# Editing a minibinder against an Actinomadura DUF4232 protein

The target is a DUF4232 domain-containing protein from Actinomadura.

Target sequence: MLSASLTSSYAVETNRYVTLVLTNTSETSCTVRGWSGLQLVNAAGLVDTDVIRHGTPRTVALPSGGHAYERLYWTSELAADEAVPCQPTANALKVVPPGQTRQLEAPWSHGPVCRHGEISLTPLSASPTGG

Starting binder: FRLEPVARVRATPEAAEEVIRVIEERLGLRLSPAVRARLRRIVLREFRQALRDFLDKGKLNASISVEPGGPPAFGLVARRNPETGEPEIEIYRL

Predicted structure:
Amino acid sequence: MLSASLTSSYAVETNRYVTLVLTNTSETSCTVRGWSGLQLVNAAGLVDTDVIRHGTPRTVALPSGGHAYERLYWTSELAADEAVPCQPTANALKVVPPGQTRQLEAPWSHGPVCRHGEISLTPLSASPTGG
Amino acid sequence: FRLEPVARVRATPEAAEEVIRVIEERLGLRLSPAVRARLRRIVLREFRQALRDFLDKGKLNASISVEPGGPPAFGLVARRNPETGEPEIEIYRL
């Protein structure tokens, strides 16, 4: 059983960064490998999301209470066909860990994701500075 | 996701026009030039990604609106066909 949470975000110019943390909340160990599926949502439903996977997947062991980390980054720079705000504001991120069908959810307070919801994603890593 | 795709298109460098055609014909949507351009970029990216390692089915790679600021109307999933092993783009009505 996994849970999902997001760290505080930070910005460098128009680039925004946050870390997705998967925590093994069960008493049994497991492994994860690859990238999580992501979907921005709000109370009205889905919000445009375009997941771009970077890097090479690796297997991360998750003992009971263990963590795996996944860096997300996106831009606040408008695409040519966007206005302010660049999309409806999401309030949650649905997360599907690799190899699983269960949807997890984390609160999203990081603002609209410009370029039509384009989120870049590194593979899950055992290290918070991972991939 | 428990959705069934409306179509599967083999992931090739040329697949974008087929994906556009399927979306307009089978979903009854009209795509602006901006959305068409975005789709071409996404489909080419997913073709290149499929040449690498692709791990999971059942989650959208992209959810795309047709009206500016509107909710997504269709979704795309890039995955290997479980029967043939070939990389495909699945198209979903949302």

Every structure and binding outcome here is predicted from a modeled interface rather than measured.

## p.Gly70Arg/p.Pro72Tyr

In a loop of the starting binder, the initial template, Gly70 grazes target Asp48 and Pro72 rests against target Leu46, Val47 and Asp48. The mutant is a far poorer predicted binder, and the template stays. No reliable binding mode emerges. The loop may lack room for these larger side chains, though neither edit is tested alone.

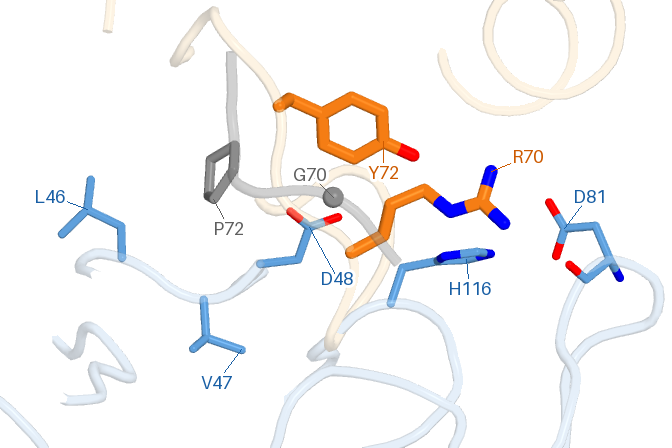
Edits p.Pro72Tyr/p.Gly70Arg are overlaid on the template's pose, with old side chains gray, new ones orange, and target Leu46, Val47, Asp48, Asp81 and His116 blue. Each close-up shows one of several predicted models, with close polar atoms joined by dashes; the text counts only contacts that most of the models share.

## p.Asp53Phe/p.Pro72Trp

Binder loop residue Asp53 has no steady partner, while Pro72 lies against target Leu46 to Asp48. This too is a much poorer predicted binder and is discarded. Its placement is uncertain. Both mutants put an aromatic ring at position 72, suggesting that compact, rigid proline suits this patch, although the accompanying edits could also be responsible.

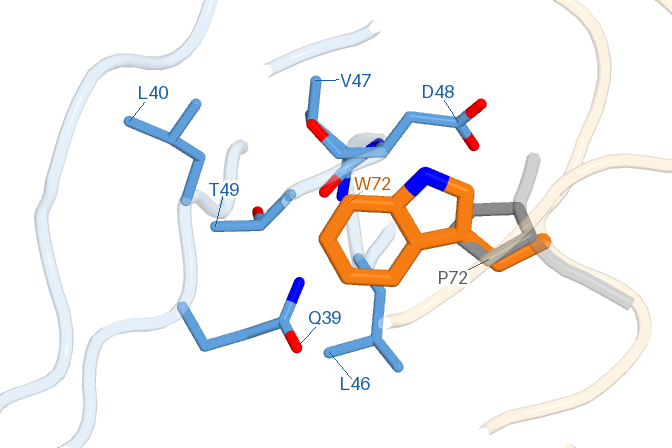
Edit p.Pro72Trp is overlaid on the template's pose near target Leu46, Val47 and Asp48.

## p.Lys59Leu

Binder loop residue Lys59 hydrogen-bonds to the backbone of target Trp35 and Val96 and touches Ser36, Gly37 and Val96. The mutant is a better predicted binder and becomes the template.

Leu59 nestles against target Gly37, Leu38, Gln39, Lys94, Val96 and Gln103. Elsewhere, binder Arg38 loses its salt bridge to target Asp48. Leucine can cover this mostly strand surface without the cost of stripping water from a charge, which probably outweighs the lost polar bonds.

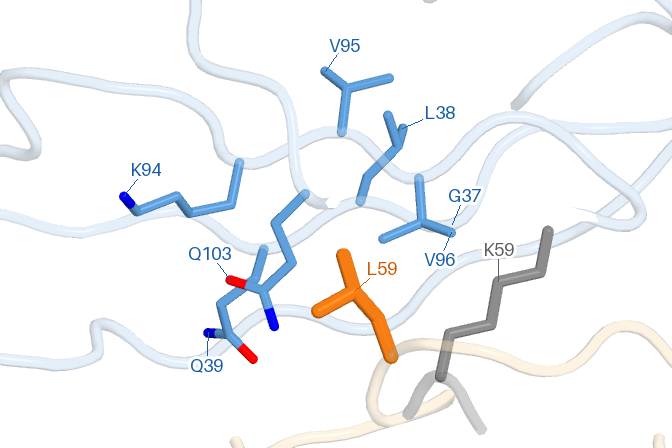
Edit p.Lys59Leu is shown with target Gly37, Leu38, Gln39, Lys94, Val96 and Gln103.

## p.Ile64Tyr

Ile64, in the binder's second strand, only brushes target Asp48. Tyrosine here gives a far poorer predicted binder and is not kept. The model finds no dependable pose, and so marginal a contact does not explain the loss. The ring might disturb the strand, which pairs with the target's backbone.

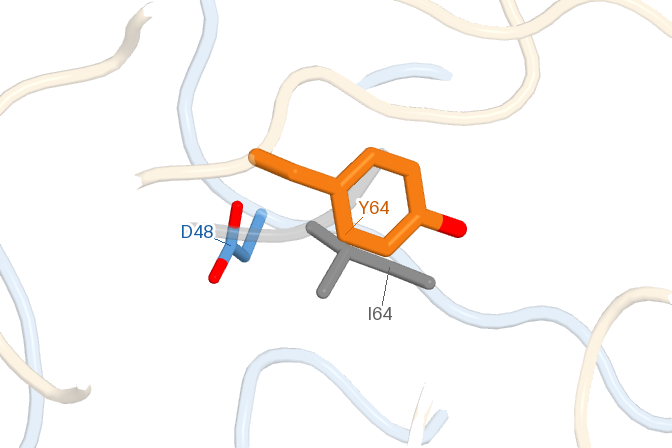
Edit p.Ile64Tyr is shown with target Asp48.

## p.Phe1Ser

The binder's N-terminal Phe1 leans on target Gln39 and Leu46. Predicted binding is about the same after the edit, so the template stands. Ser1 has no steady contact, while binder Lys57 now meets target Gly37. The terminal ring apparently contributes little, or the new contact offsets its loss.

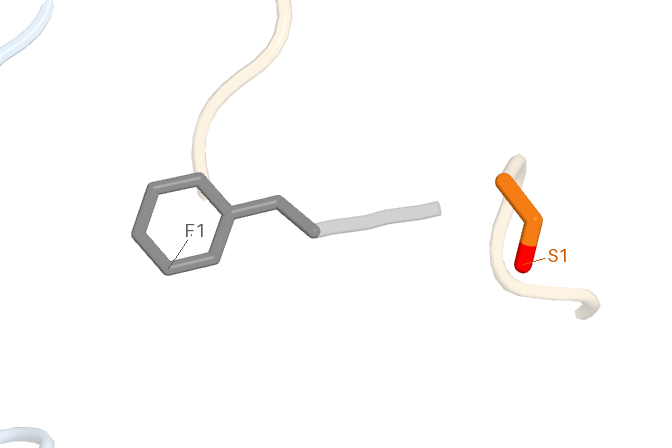
Edit p.Phe1Ser is shown with the old binder overlaid on the new pose and no target residue close enough to draw.

## p.Arg38Ser/p.Gln49Glu

On the binder's second helix, Arg38 forms a salt bridge with target Asp81 and touches His116, and Gln49 hydrogen-bonds to the backbone of target Arg53. The result is a much poorer predicted binder, which is dropped. It has no trustworthy pose. Both edits make the helix more negative, which plausibly suits it less to a surface bearing target Asp48, Asp50 and Asp81.

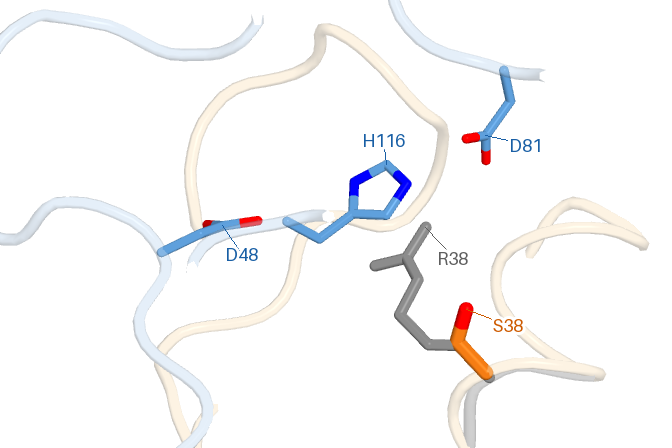
Edit p.Arg38Ser is overlaid on the template's pose near target Asp48, Asp81 and His116.

## p.Ala34Asn/p.Glu46Lys/p.Ser65Tyr/p.Leu94Val

In the same binder helix, Ala34 touches target Asp81 and Glu46 forms a salt bridge with target Arg53. In the binder's loops, Ser65 hydrogen-bonds to target Asp48 and Leu94 meets target Leu46. The template stays, as the mutant is a far poorer predicted binder. Its contacts cannot be assigned. Repulsion between Lys46 and target Arg53, or crowding by Tyr65, could contribute.

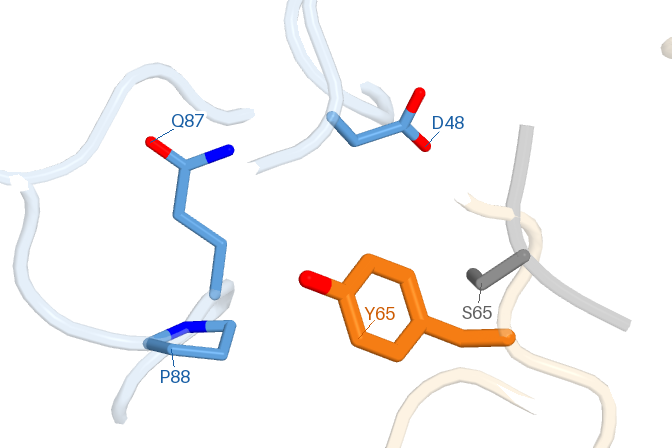
Edit p.Ser65Tyr is shown with target Asp48, Gln87 and Pro88.

## p.Ile42Val/p.Ser63Ala/p.Ser65His/p.Gly70Arg

Binder helix residue Ile42 touches target Asp50, and strand residue Ser63 hydrogen-bonds to target Gln39 and the backbone of Val47 and Thr49. Binder Ser65 bonds to target Asp48, which Gly70 skims. This combination is a much poorer predicted binder and is set aside. No clear pose results. Removing both serine hydroxyls beside the paired strands is a plausible cause, though not an isolated one.

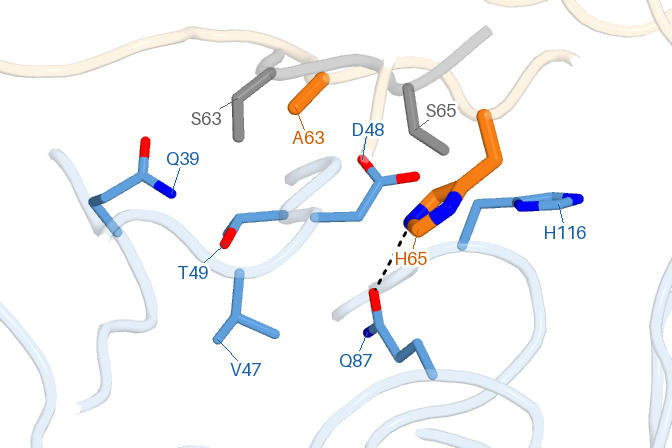
Edits p.Ser63Ala/p.Ser65His are shown with target Gln39, Val47, Asp48 and Thr49.

## p.Lys57Glu/p.Pro71Arg

Both binder loop residues make only glancing contact, Lys57 with target Gln100 and Pro71 with target Leu46 and Asp48. Together the edits yield a better predicted binder, and both enter the template.

Glu57 lightly touches target Val96, Gln100 and Thr101. Arg71 hydrogen-bonds to target Asn42 and the backbone of Gly45 and Leu46, and lies against target Ala44 and Pro88. Arginine's reach and hydrogen-bond donors seem suited to this target loop, but the gain belongs to the pair.

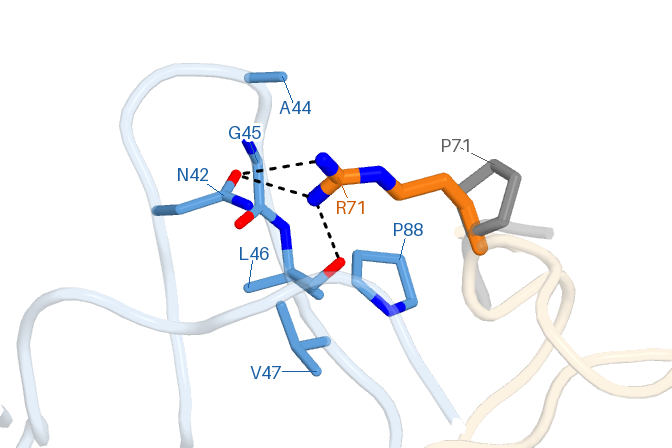
Edit p.Pro71Arg is shown with target Asn42, Ala44, Gly45, Leu46 and Pro88.

## p.Arg38Ile/p.Asp56Gly

Binder Arg38 now touches and hydrogen-bonds to target His116, while loop residue Asp56 grazes target Arg53. A far poorer predicted binder results, and neither edit is kept. The pose is unresolved. The helix may miss its positive charge near the target's aspartates, or glycine may loosen the loop.

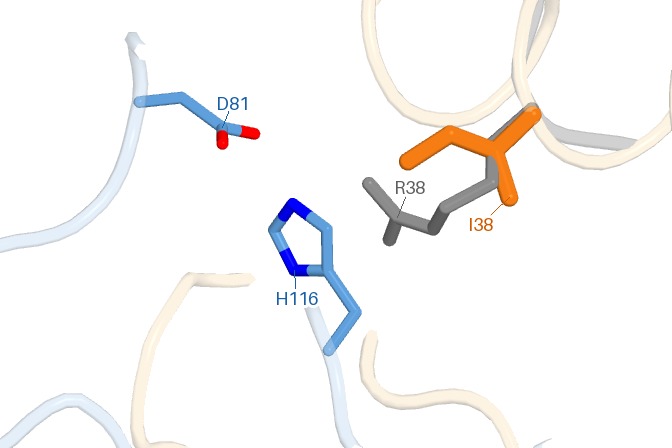
Edit p.Arg38Ile is overlaid on the template's pose near target Asp81 and His116.

## p.Phe47Tyr/p.Leu55Asp/p.Glu57Pro/p.Ser63Thr

Binder helix residue Phe47 has no steady contact. Leu55 brushes target Arg53, Glu57 skims target Val96, Gln100 and Thr101, and Ser63 bonds to target Gln39 and Thr49. The mutant is a better predicted binder, and all four edits carry forward.

Tyr47 still lacks a partner, but Asp55 meets target Pro98 and Pro57 sits against target Ser36, Gly37 and Val96. Thr63 keeps serine's hydrogen bonds and adds packing against target Gln39. Binder Asp53, Asp56 and Asn61 gain hydrogen bonds to target Arg33, Gly99 and Val51, respectively. Binder Gln49 loses its bond to the target Arg53 backbone, and Leu59 leaves target Gln39 and Val95. Proline may stiffen the loop in a complementary shape and threonine may steady the strand, but their shares cannot be separated.

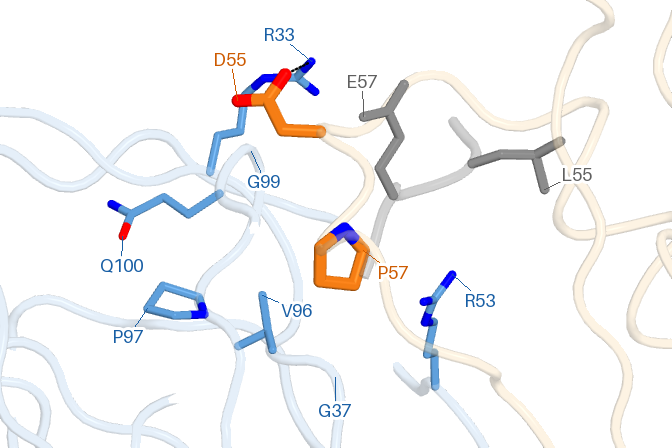
Edits p.Glu57Pro/p.Leu55Asp are shown with target Arg33, Gly37, Arg53, Val96 and Gly99.

## p.Arg38His/p.Asp53Glu/p.Phe54Glu/p.Thr63Gln

Binder Arg38 touches target His116, Asp53 forms a salt bridge with target Arg33, and loop residue Phe54 lies against target Trp35, Arg53 and Pro57. Thr63 bonds to target Gln39 and Thr49. This mutant is a much poorer predicted binder, so the template holds.

His38 keeps its contact and bonds to target Asp50, but Glu53 disengages and Glu54 only grazes target Pro57. Gln63 retains strand pairing and target Gln39 but loses the side-chain bond to the target Thr49 backbone. Binder Asp55, Asp56 and Pro57 release target Pro98, Gly99 and Ser36. Likely costs include a charge replacing the ring at 54, an overlong side chain at 63 and the lost charge at 38.

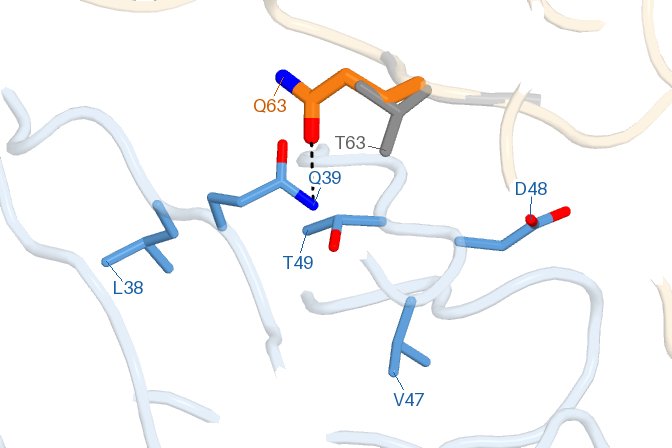
Edit p.Thr63Gln is shown with target Leu38, Gln39, Val47, Asp48 and Thr49.

## p.Arg52His/p.Asp53Tyr/p.Phe54Trp/p.Pro68Lys

In the binder's loops, Arg52 touches target Trp35 and bonds to the Gly55 backbone, Asp53 pairs with target Arg33, Phe54 covers target Trp35, Arg53 and Pro57, and Pro68 meets target Asp81. The mutant is a comparable predicted binder and is not adopted.

His52 and Trp54 make no steady contact, Lys68 only brushes target Asp81, and binder residues 55 to 57 again lose contacts. Tyr53 reaches target Trp35 and binder Leu59 gains target Lys94. Either these gains compensate or the lost contacts matter little.

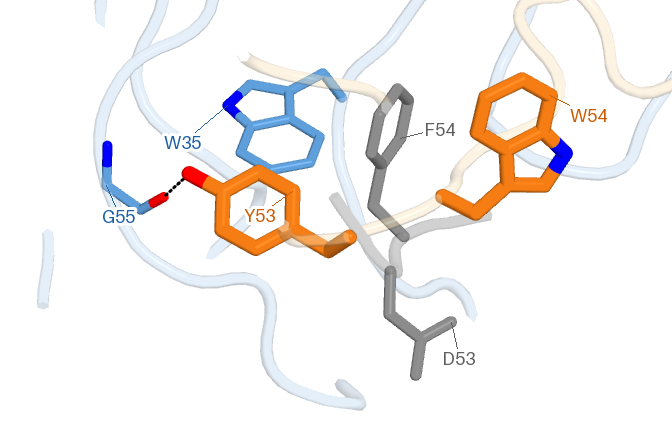
Edits p.Phe54Trp/p.Asp53Tyr are shown with target Trp35 and Gly55, the old binder overlaid on the new pose.

## p.Arg38Glu/p.Arg52Met/p.Asp55Glu/p.Leu60Ala

Binder Arg38 contacts target His116, Arg52 engages target Trp35 and Gly55, Asp55 meets target Pro98, and loop residue Leu60 grazes target Leu38. The edits produce a far poorer predicted binder and are discarded. No convincing pose is found. Since losing Arg52 is tolerated in the preceding mutant, charge reversal at 38 is a likelier cause, though the other edits may contribute.

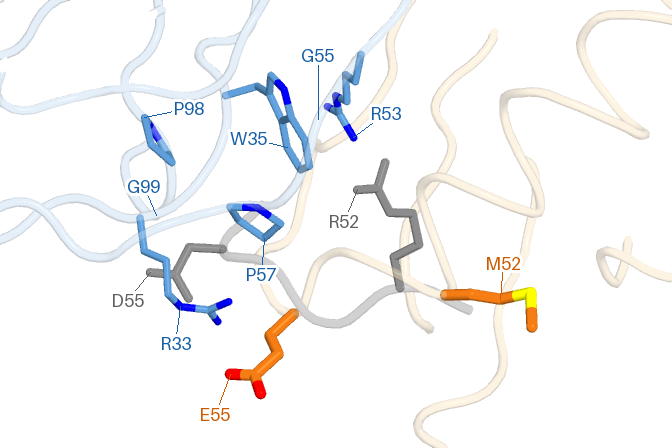
Edits p.Asp55Glu/p.Arg52Met are overlaid on the template's pose near target Trp35, Gly55 and Pro98.

## p.Asn61Glu/p.Gly69Trp

Binder strand residue Asn61 hydrogen-bonds to target Val51 and Arg53, and loop residue Gly69 skims target Cys86, Gln87 and Pro88. Predicted binding is essentially unchanged, and the template remains.

Glu61 keeps the backbone pairing and forms a salt bridge with target Arg53. Trp69 bonds to the target Pro85 backbone and touches Pro85 and Gln87. Binder residues 52 to 54 each lose a contact, however, which may cancel the gains.

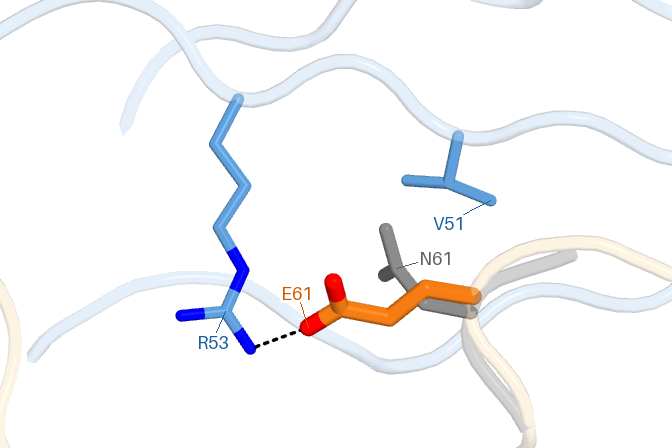
Edit p.Asn61Glu is shown with target Val51 and Arg53.

## p.Phe1Met/p.Gln49Leu/p.Arg52Ala/p.Leu59Pro

Binder Phe1 grazes target Gln103, Gln49 bonds to target Arg53, Arg52 engages target Trp35 and Gly55, and Leu59 covers target Gly37, Leu38 and Val96. The mutant is a poorer predicted binder and is not kept.

Met1 and Ala52 have no steady partners, Leu49 touches target Arg53 without bonding, and Pro59 trades target Leu38 for Pro98. Binder residues 53 to 55 also lose contacts. Other replacements at 1 and 52 are tolerated, so suspicion falls tentatively on 49 and 59.

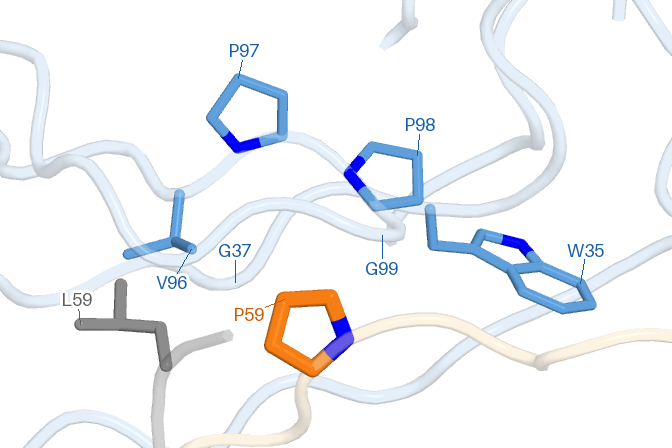
Edit p.Leu59Pro is shown with target Gly37, Val96 and Pro98, the old binder overlaid on the new pose.

## The resulting design

The best design carries p.Phe47Tyr/p.Leu55Asp/p.Lys57Pro/p.Lys59Leu/p.Ser63Thr/p.Pro71Arg. It is a far better predicted binder than the start, with a confidently modeled interface.

Final sequence: FRLEPVARVRATPEAAEEVIRVIEERLGLRLSPAVRARLRRIVLREYRQALRDFDDPGLLNATISVEPGGRPAFGLVARRNPETGEPEIEIYRL

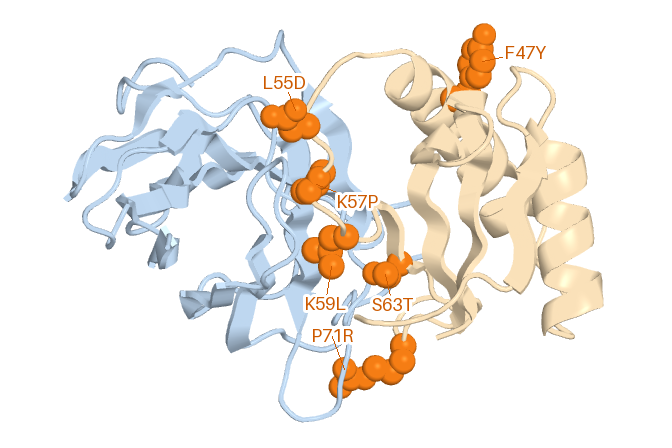
The final complex shows the target in pale blue, the binder in pale orange and side chains that differ from the start as orange spheres.

## What this target wants

The predictions favor a binder strand whose positions 61 and 63 pair with the backbone of target Val51 and Thr49. Small hydroxyl side chains suit this edge: Thr63 for target Gln39 and Ser65 for target Asp48. Position 61 accepts asparagine or glutamate opposite target Arg53.

They also favor nonpolar cover over target Gly37 and Val96 from binder Leu59, the only gain isolated to one edit, alongside Pro57. Around target Asn42 to Asp48, the preferred design has a long hydrogen-bond donor at 71 and compact proline at 72. Its helix keeps Arg38 near target His116 and Arg45 paired with target Asp50. Binder positions 1 and 52 to 54 appear more forgiving.

The predictions disfavor tyrosine at binder position 64. On evidence from combined edits only, they also argue against replacing Arg38, removing the hydroxyl at 63, placing arginine at 70, or putting aromatic rings at 65 or 72.